Client: The target is lysozyme from Acetobacter: MQLATIKDTVIAPALERLGLGGGAGVALVLGTGLVETGYRTMRQYGGGPALGWFQMEPRTHDDIWRNFLPAHPTLARALRGLAGTSTPHAGLMAGAAGQPYAAAMCRLAFYRSPLPLPAGDNPVGLCAFWKRVYNTPAGKGQADAARVALFGQAVLCATAPAPDSHDPERP

The starting minibinder is: MTVKERKRLILTNLLKYHKDQRRKYARKRAQAADDGDDEAFAFAASQVRSADKAIALVKQMQRDLEA

In silico complex, binder last:
Amino acid sequence: MQLATIKDTVIAPALERLGLGGGAGVALVLGTGLVETGYRTMRQYGGGPALGWFQMEPRTHDDIWRNFLPAHPTLARALRGLAGTSTPHAGLMAGAAGQPYAAAMCRLAFYRSPLPLPAGDNPVGLCAFWKRVYNTPAGKGQADAARVALFGQAVLCATAPAPDSHDPERP
Amino acid sequence: MTVKERKRLILTNLLKYHKDQRRKYARKRAQAADDGDDEAFAFAASQVRSADKAIALVKQMQRDLEA
Repeated sequence: MQLATIKDTVIAPALERLGLGGGAGVALVLGTGLVETGYRTMRQYGGGPALGWFQMEPRTHDDIWRNFLPAHPTLARALRGLAGTSTPHAGLMAGAAGQPYAAAMCRLAFYRSPLPLPAGDNPVGLCAFWKRVYNTPAGKGQADAARVALFGQAVLCATAPAPDSHDPERP
Repeated sequence: MTVKERKRLILTNLLKYHKDQRRKYARKRAQAADDGDDEAFAFAASQVRSADKAIALVKQMQRDLEA
């Protein structure tokens, strides 16, 4: 599946349902999938616990539901809509059909951070934000330059035509 | 600015970032060699290699944009 198709059919629609679909959020989630799996797999190499294109672990997923979403009922409702009839945890494991839910959960993992979201045209900042917030200090971040370049690909893909009028909710 | 012009600027800035990072770690590599610090040398050398791969990728993205 082409990166632009993933952006347009999975990531941008899922984030828009959360009200978190600005260009920076889309670039961040799109880049996260690139660095985590390249969108080539939904399971962690070697049988580890991380799931889906964005490699969210079940304990991280459950922590968001337990410790963040009770204070955000509108987001919780949107996430239940994306998960469909199953429990929200099952959405991470539903294969390709679960990836809109997985993208939304990936976005919330970043959204719950108190750190400001970097600009959507800033691959360096987005990569650093991913490493700090999503890929913990214990993660295997040895090739940071290569990952910055992958965030460059995500930023290019997520870059849209500027509208003729300004949108005050977007940079 | 057009979408293509915006993408061109993003790639120009990204290429400069990686070239600056390469220069920084090439200097650190040379200093580590002068100091006989094998661990610092190995780290700096790996960062130069990563920067070279990133530069090649960004240059390819520039070529694809202009095709």

Consultant: All structures and binding effects here are computed, not measured.

Client: On the binder's first helix, Val3 touches the target's Pro161, and Ile10 its Asp121, Pro123, Val155 and Leu156. Do alanine in place of Val3 and asparagine in place of Ile10 push predicted affinity up or down?

Consultant: Far down, by prediction, with no reliable docking. Polar asparagine probably suits that largely greasy patch poorly, though alanine may contribute.

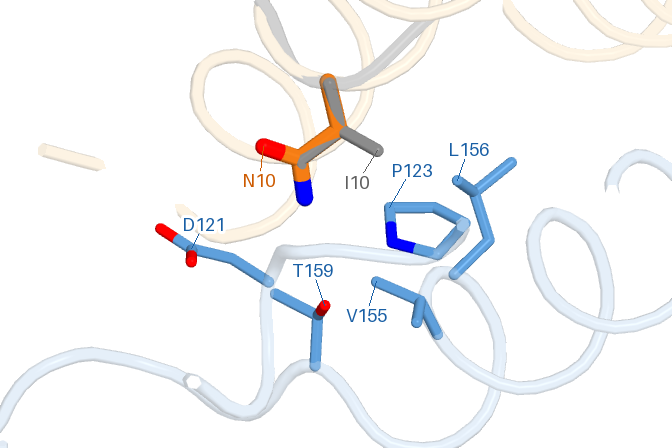
Asparagine in place of Ile10, overlaid on the earlier pose near target Pro123, Val155 and Leu156, with old side chains gray, new orange and target residues blue. Each close-up shows one of several predicted models, with close polar atoms joined by dashes; some don't hold up in repeat predictions, and the text doesn't count them.

Client: On the second helix, Ser50 grazes the target's Ala143 and Ala145, and Ala54 rests on Ala145. How would predicted binding shift with methionine in place of both?

Consultant: It would likely weaken greatly. The methionines reach target Ala145, Ala146 and Ala149, but binder Met61 loses target Leu156. Their bulk may prop the helix away.

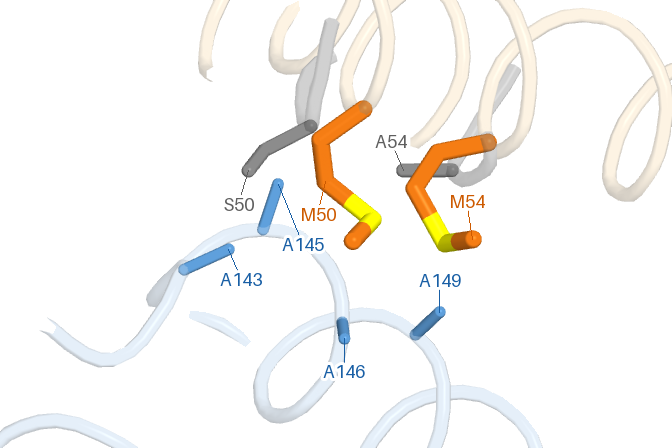
Methionines in place of Ser50 and Ala54, beside target Ala145, Ala146 and Ala149.

Client: Binder Arg6 touches the target's Thr159 and hydrogen-bonds to its Ala160 backbone. Would glutamate in place of Arg6, with serine in place of Val3, be expected to raise or lower binding?

Consultant: Lower it sharply, by prediction; no dependable pose emerges. Glutamate cannot donate that hydrogen bond, and serine offers target Pro161 little nonpolar surface.

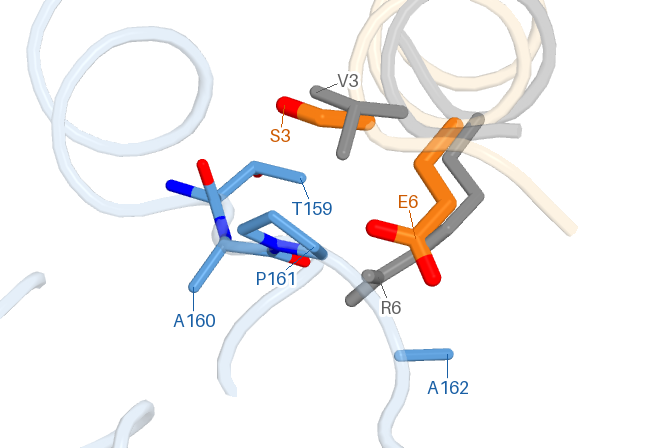
Serine in place of Val3 and glutamate in place of Arg6, overlaid on the earlier pose near target Thr159 and Pro161.

Client: Binder Lys7 lies against target Leu156 and Thr159, and binder Leu14 against Pro123. Is modelled binding impaired by glutamine in place of Lys7 and alanine in place of Leu14?

Consultant: Yes, severely, the prediction says, and placement becomes uncertain. Both side chains shorten, perhaps uncovering hydrophobic target surface.

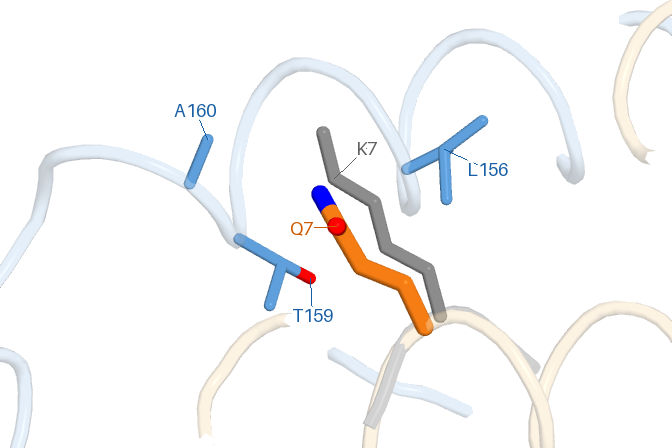
Glutamine in place of Lys7, near target Leu156 and Thr159.

Client: Binder Tyr17 covers target Val124 and Val148. Is computed binding worse or better with isoleucine in place of Tyr17 and tryptophan in place of Ile10?

Consultant: Predicted to be far worse, with no trustworthy pose. Tryptophan may crowd its patch, or isoleucine may fall short of the valines.

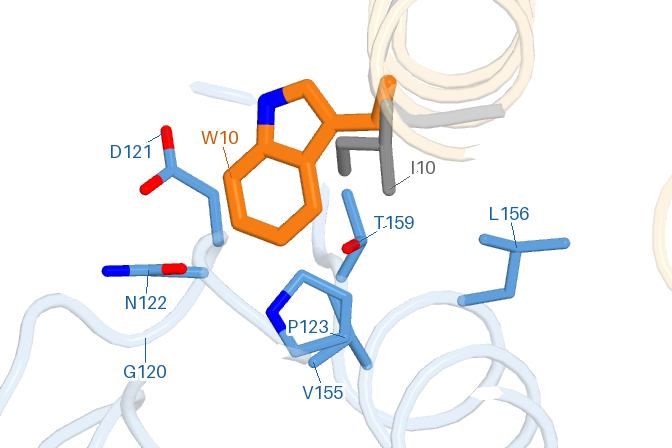
Tryptophan in place of Ile10, overlaid on the earlier pose near target Pro123, Val155 and Leu156.

Client: With asparagine in place of both Arg6 and Tyr17, is the variant better, worse or the same as the running best?

Consultant: Much worse, as modelled, and its position is unresolved. Short, polar asparagine plausibly replaces neither arginine's reach nor tyrosine's ring.

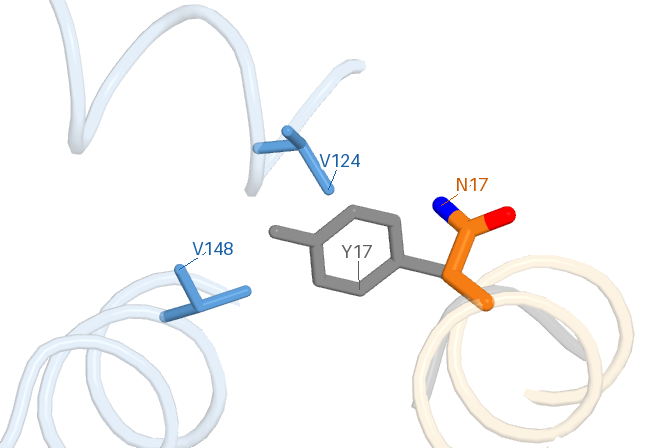
Asparagine in place of Tyr17, overlaid on the earlier pose near target Val124 and Val148.

Client: Back at the contacts with the target's prolines, do asparagine in place of Val3 and phenylalanine in place of Leu14 push expected affinity up or down?

Consultant: Down, by prediction. Asn3 only skims target Pro161. Phe14 keeps target Pro123 and adds Gly152 and Val155, but binder Ile10 loses most of its partners. The ring may displace its neighbour, outweighing gains elsewhere.

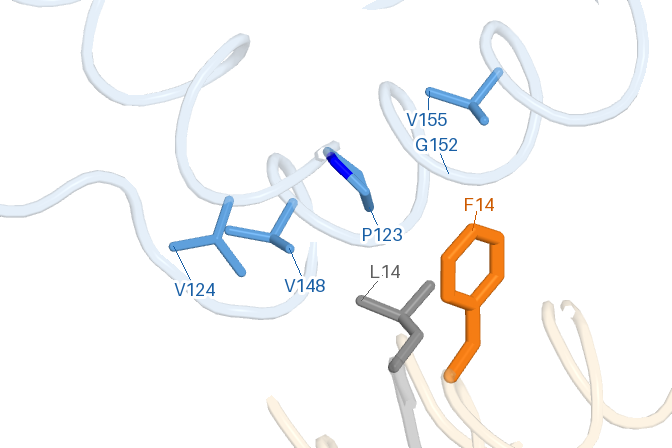
Phenylalanine in place of Leu14, beside target Pro123, Gly152 and Val155.

Client: Binder Met61, on the second helix, touches target Gln153 and Leu156. How would modelled binding shift with tyrosine in place of Met61 and glycine in place of Ser50?

Consultant: It would likely weaken greatly. The binder docks differently, with Tyr61 near target Thr5 and Thr9 and hydrogen-bonded to Asp8. The ring may not fit the original site, and glycine can loosen a helix.

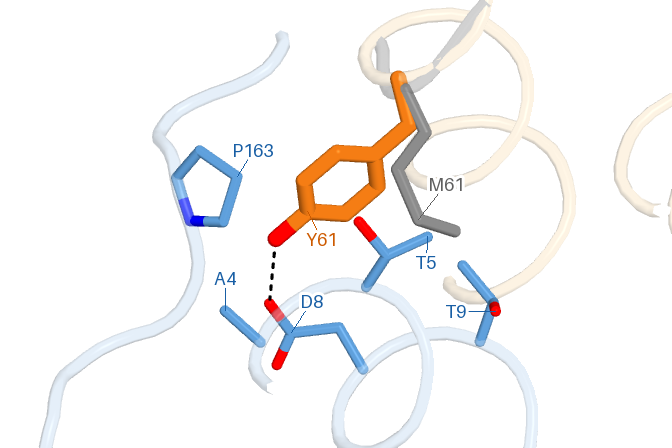
Tyrosine in place of Met61, with the old binder overlaid on this pose, near target Thr5, Asp8 and Thr9.

Client: Binder Gln47 just brushes target Gln142. Would arginine in place of Gln47, with threonine in place of Arg6, be predicted to raise or lower binding?

Consultant: Lower it considerably, as modelled. Arg47 finds no lasting partner, and Thr6 hardly reaches target Thr159. Losing Arg6's length and hydrogen bond is a plausible cause.

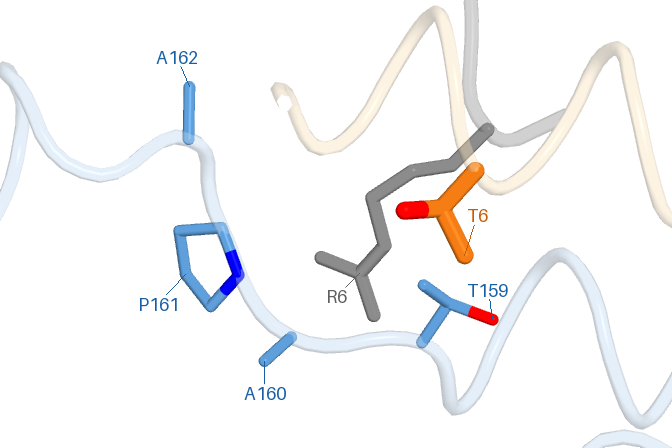
Threonine in place of Arg6, near target Thr159 and Ala160.

Client: Binder Ala51 grazes target Ala145. Is computed binding impaired by lysine in place of Ala51 and leucine in place of Ile10?

Consultant: Yes, heavily, in a prediction that finds no convincing pose. Either leucine's different branching or lysine's bulk and charge could be responsible.

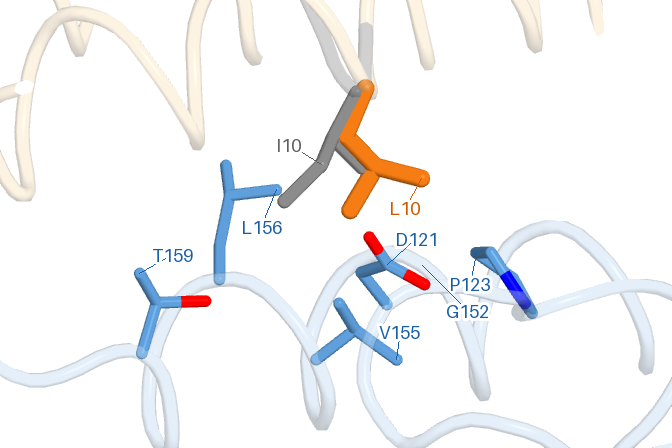
Leucine in place of Ile10, overlaid on the earlier pose near target Pro123, Val155 and Leu156.

Client: Is predicted binding worse or better with threonine in place of Val3 and serine in place of Leu14?

Consultant: Computed to be far worse, without a credible docking. Both put hydroxyls where hydrocarbon met the target's prolines. Threonine keeps valine's shape, so I suspect serine more.

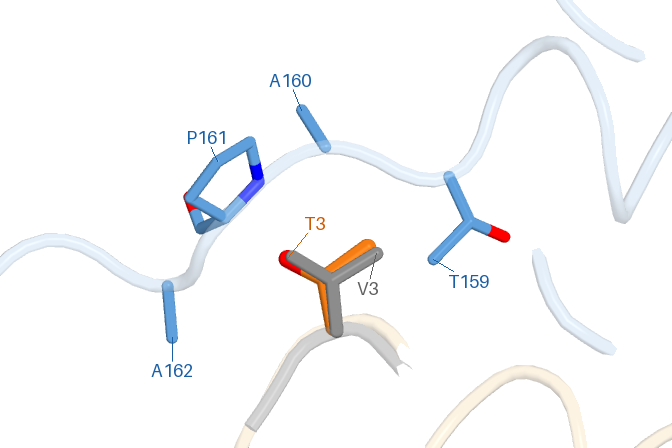
Threonine in place of Val3, overlaid on the earlier pose near target Pro161.

Client: Binder Leu11 touches target Leu156, and binder Leu57 touches Ala149. Are isoleucine in place of Leu11 and histidine in place of Leu57 better, worse or the same for modelled binding?

Consultant: Better, by prediction, so both carry forward into the running best. Each keeps its partner, and binder Lys7 gains a hydrogen bond to the target's Leu156 backbone. Isoleucine's branching may seat the first helix more snugly, though this round cannot separate the edits.

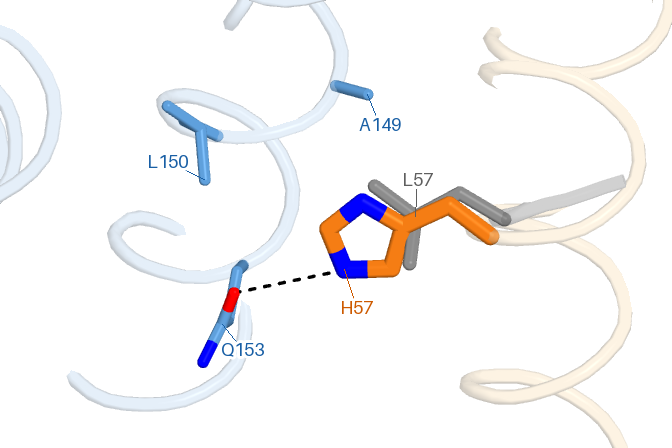
Histidine in place of Leu57, beside target Ala149, Leu150 and Gln153.

Client: Asp20 and Tyr25, on the first helix, make no lasting target contact. Do glutamate in place of Asp20 and histidine in place of Tyr25 push computed affinity up or down?

Consultant: Neither direction, the prediction suggests. The new residues also stay clear of the target, probably explaining why. Neither is kept.

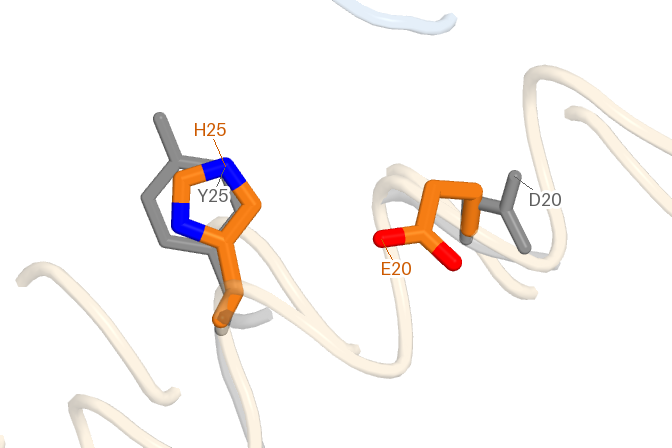
Glutamate in place of Asp20 and histidine in place of Tyr25, with no target residue close enough to draw.

Client: How would predicted binding shift with leucine in place of Ile11, against target Leu156, and again glutamate in place of Asp20?

Consultant: It would likely weaken. Leucine still touches Leu156, but Lys7's hydrogen bond disappears. Binder Ala54 loses target Ala145, and His57 trades target Ala149 for Gln153. Since Glu20 looked harmless before, isoleucine's shape probably matters.

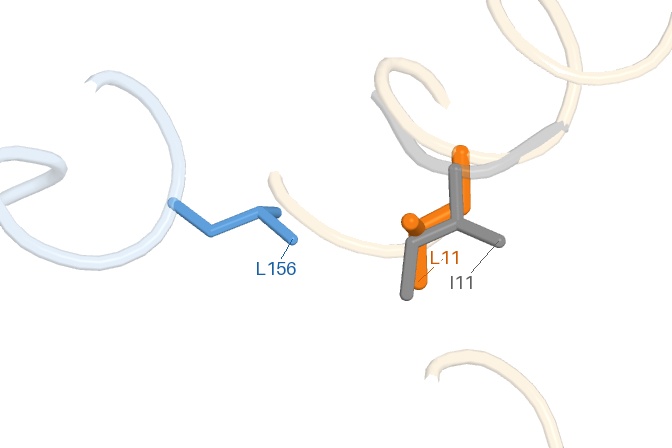
Leucine in place of Ile11, beside target Leu156.

Client: In the running best, Arg6 rests on target Thr159. Would glutamine in place of Arg6 and methionine in place of Ile11 be expected to raise or lower binding?

Consultant: Lower it greatly, the prediction says. Gln6 only grazes Thr159. Met11 keeps target Leu156, but the binder shifts, losing Lys7's hydrogen bond and the Ala54 and His57 contacts. That resembles the leucine result, again hinting at shape.

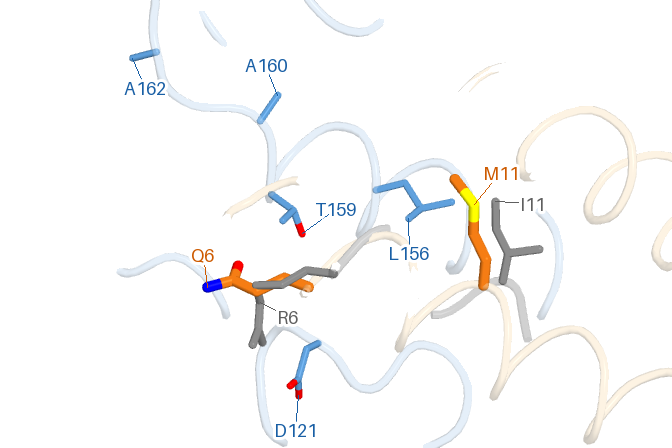
Glutamine in place of Arg6 and methionine in place of Ile11, near target Leu156 and Thr159.

Client: Is predicted binding impaired by valine in place of Ile10 and phenylalanine in place of Tyr17, both on hydrophobic patches?

Consultant: Yes, greatly, as modelled. Both keep their partners, yet binder Ala54 and His57 lose target Ala145 and Ala149. The contacts do not explain why such small trims cost so much.

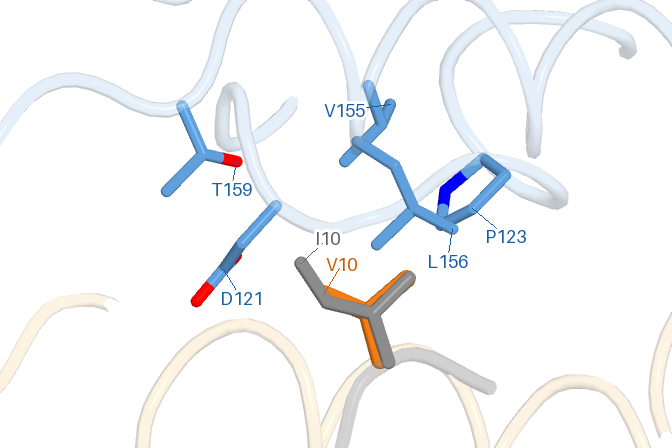
Valine in place of Ile10, beside target Pro123, Val155 and Leu156.

Client: Lys7 and Met61 both touch target Leu156. Is modelled binding worse or better with arginine in place of Lys7 and glutamine in place of Met61?

Consultant: Worse, by prediction. Arg7 keeps the backbone hydrogen bond and adds one to target Thr159, but Gln61 lacks the Gln153 contact. The binder shifts, and Ala54 and His57 again lose their partners. An extra bond apparently cannot offset poorer seating.

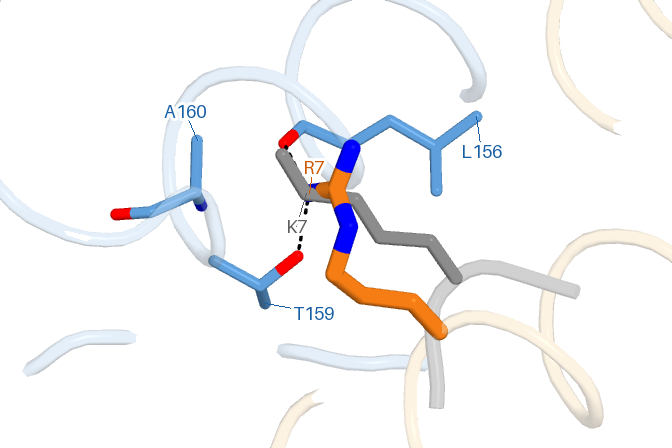
Arginine in place of Lys7, beside target Leu156, Thr159 and Ala160.

Client: His18, on the first helix, touches target Ala145 and Val148, while Ala42 has no steady partner. Are serine in place of His18 and arginine in place of Ala42 better, worse or the same?

Consultant: Better, by prediction, and both are kept. Neither holds the target, and binder Ile10 loses target Asp121, but binder Ser50 now hydrogen-bonds to the target's Asp144 and Ala145 backbone. Removing histidine may let the second helix settle closer, though arginine's share is unknown.

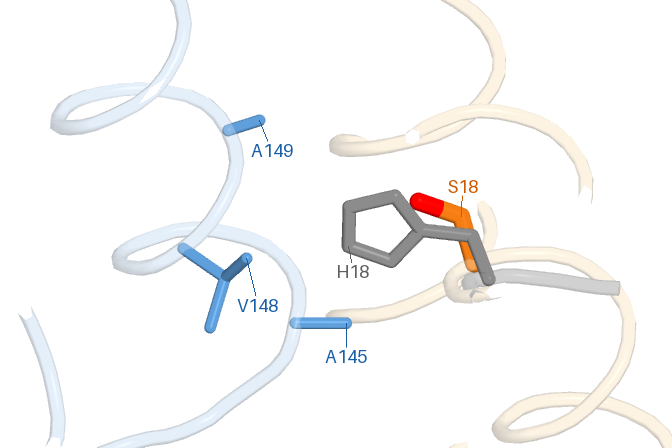
Serine in place of His18, near target Ala145 and Val148.

Client: Which design is best overall?

Consultant: That one, carrying Ile11, Ser18, Arg42 and His57. It is predicted to bind far better than the start, with a confidently modelled interface: MTVKERKRLIITNLLKYSKDQRRKYARKRAQAADDGDDEAFRFAASQVRSADKAIAHVKQMQRDLEA

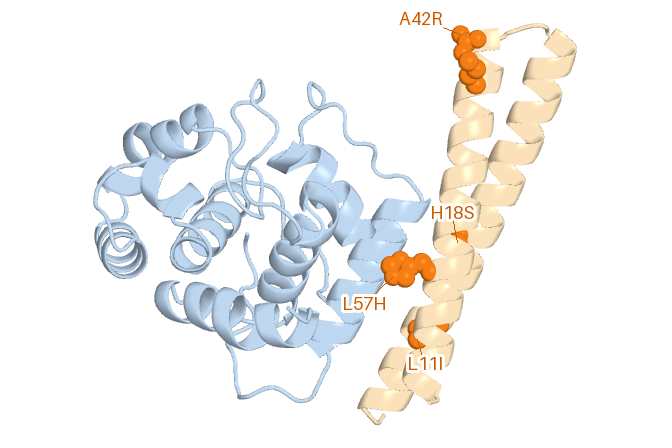
The final complex, target pale blue and binder pale orange, with side chains changed from the start as orange spheres.

Client: What does this target want from a binder?

Consultant: The predictions favor closely fitted hydrophobic residues on the first helix: Ile10 on target Val155 and Leu156, Ile11 on Leu156, Leu14 on Pro123 and Gly152, Tyr17 on Val124 and Val148, and Val3 on Pro161. Lys7 adds a hydrogen bond to the target's Leu156 backbone.

On the second helix, they favor small Ser50 and Ala54 beside target Asp144 to Ala146, His57 lying on Ala149 and Leu150 while hydrogen-bonding to Gln153, and flexible Met61 on Gln153 and Leu156. A small residue at binder position 18 may make room.

They disfavor polar residues on the hydrophobic patches, bulk at binder positions 50 and 54, even conservative swaps at 10 and 11, and replacing Arg6, although it makes no firm contact in the final model. Every edit came paired, so these individual preferences remain inferences.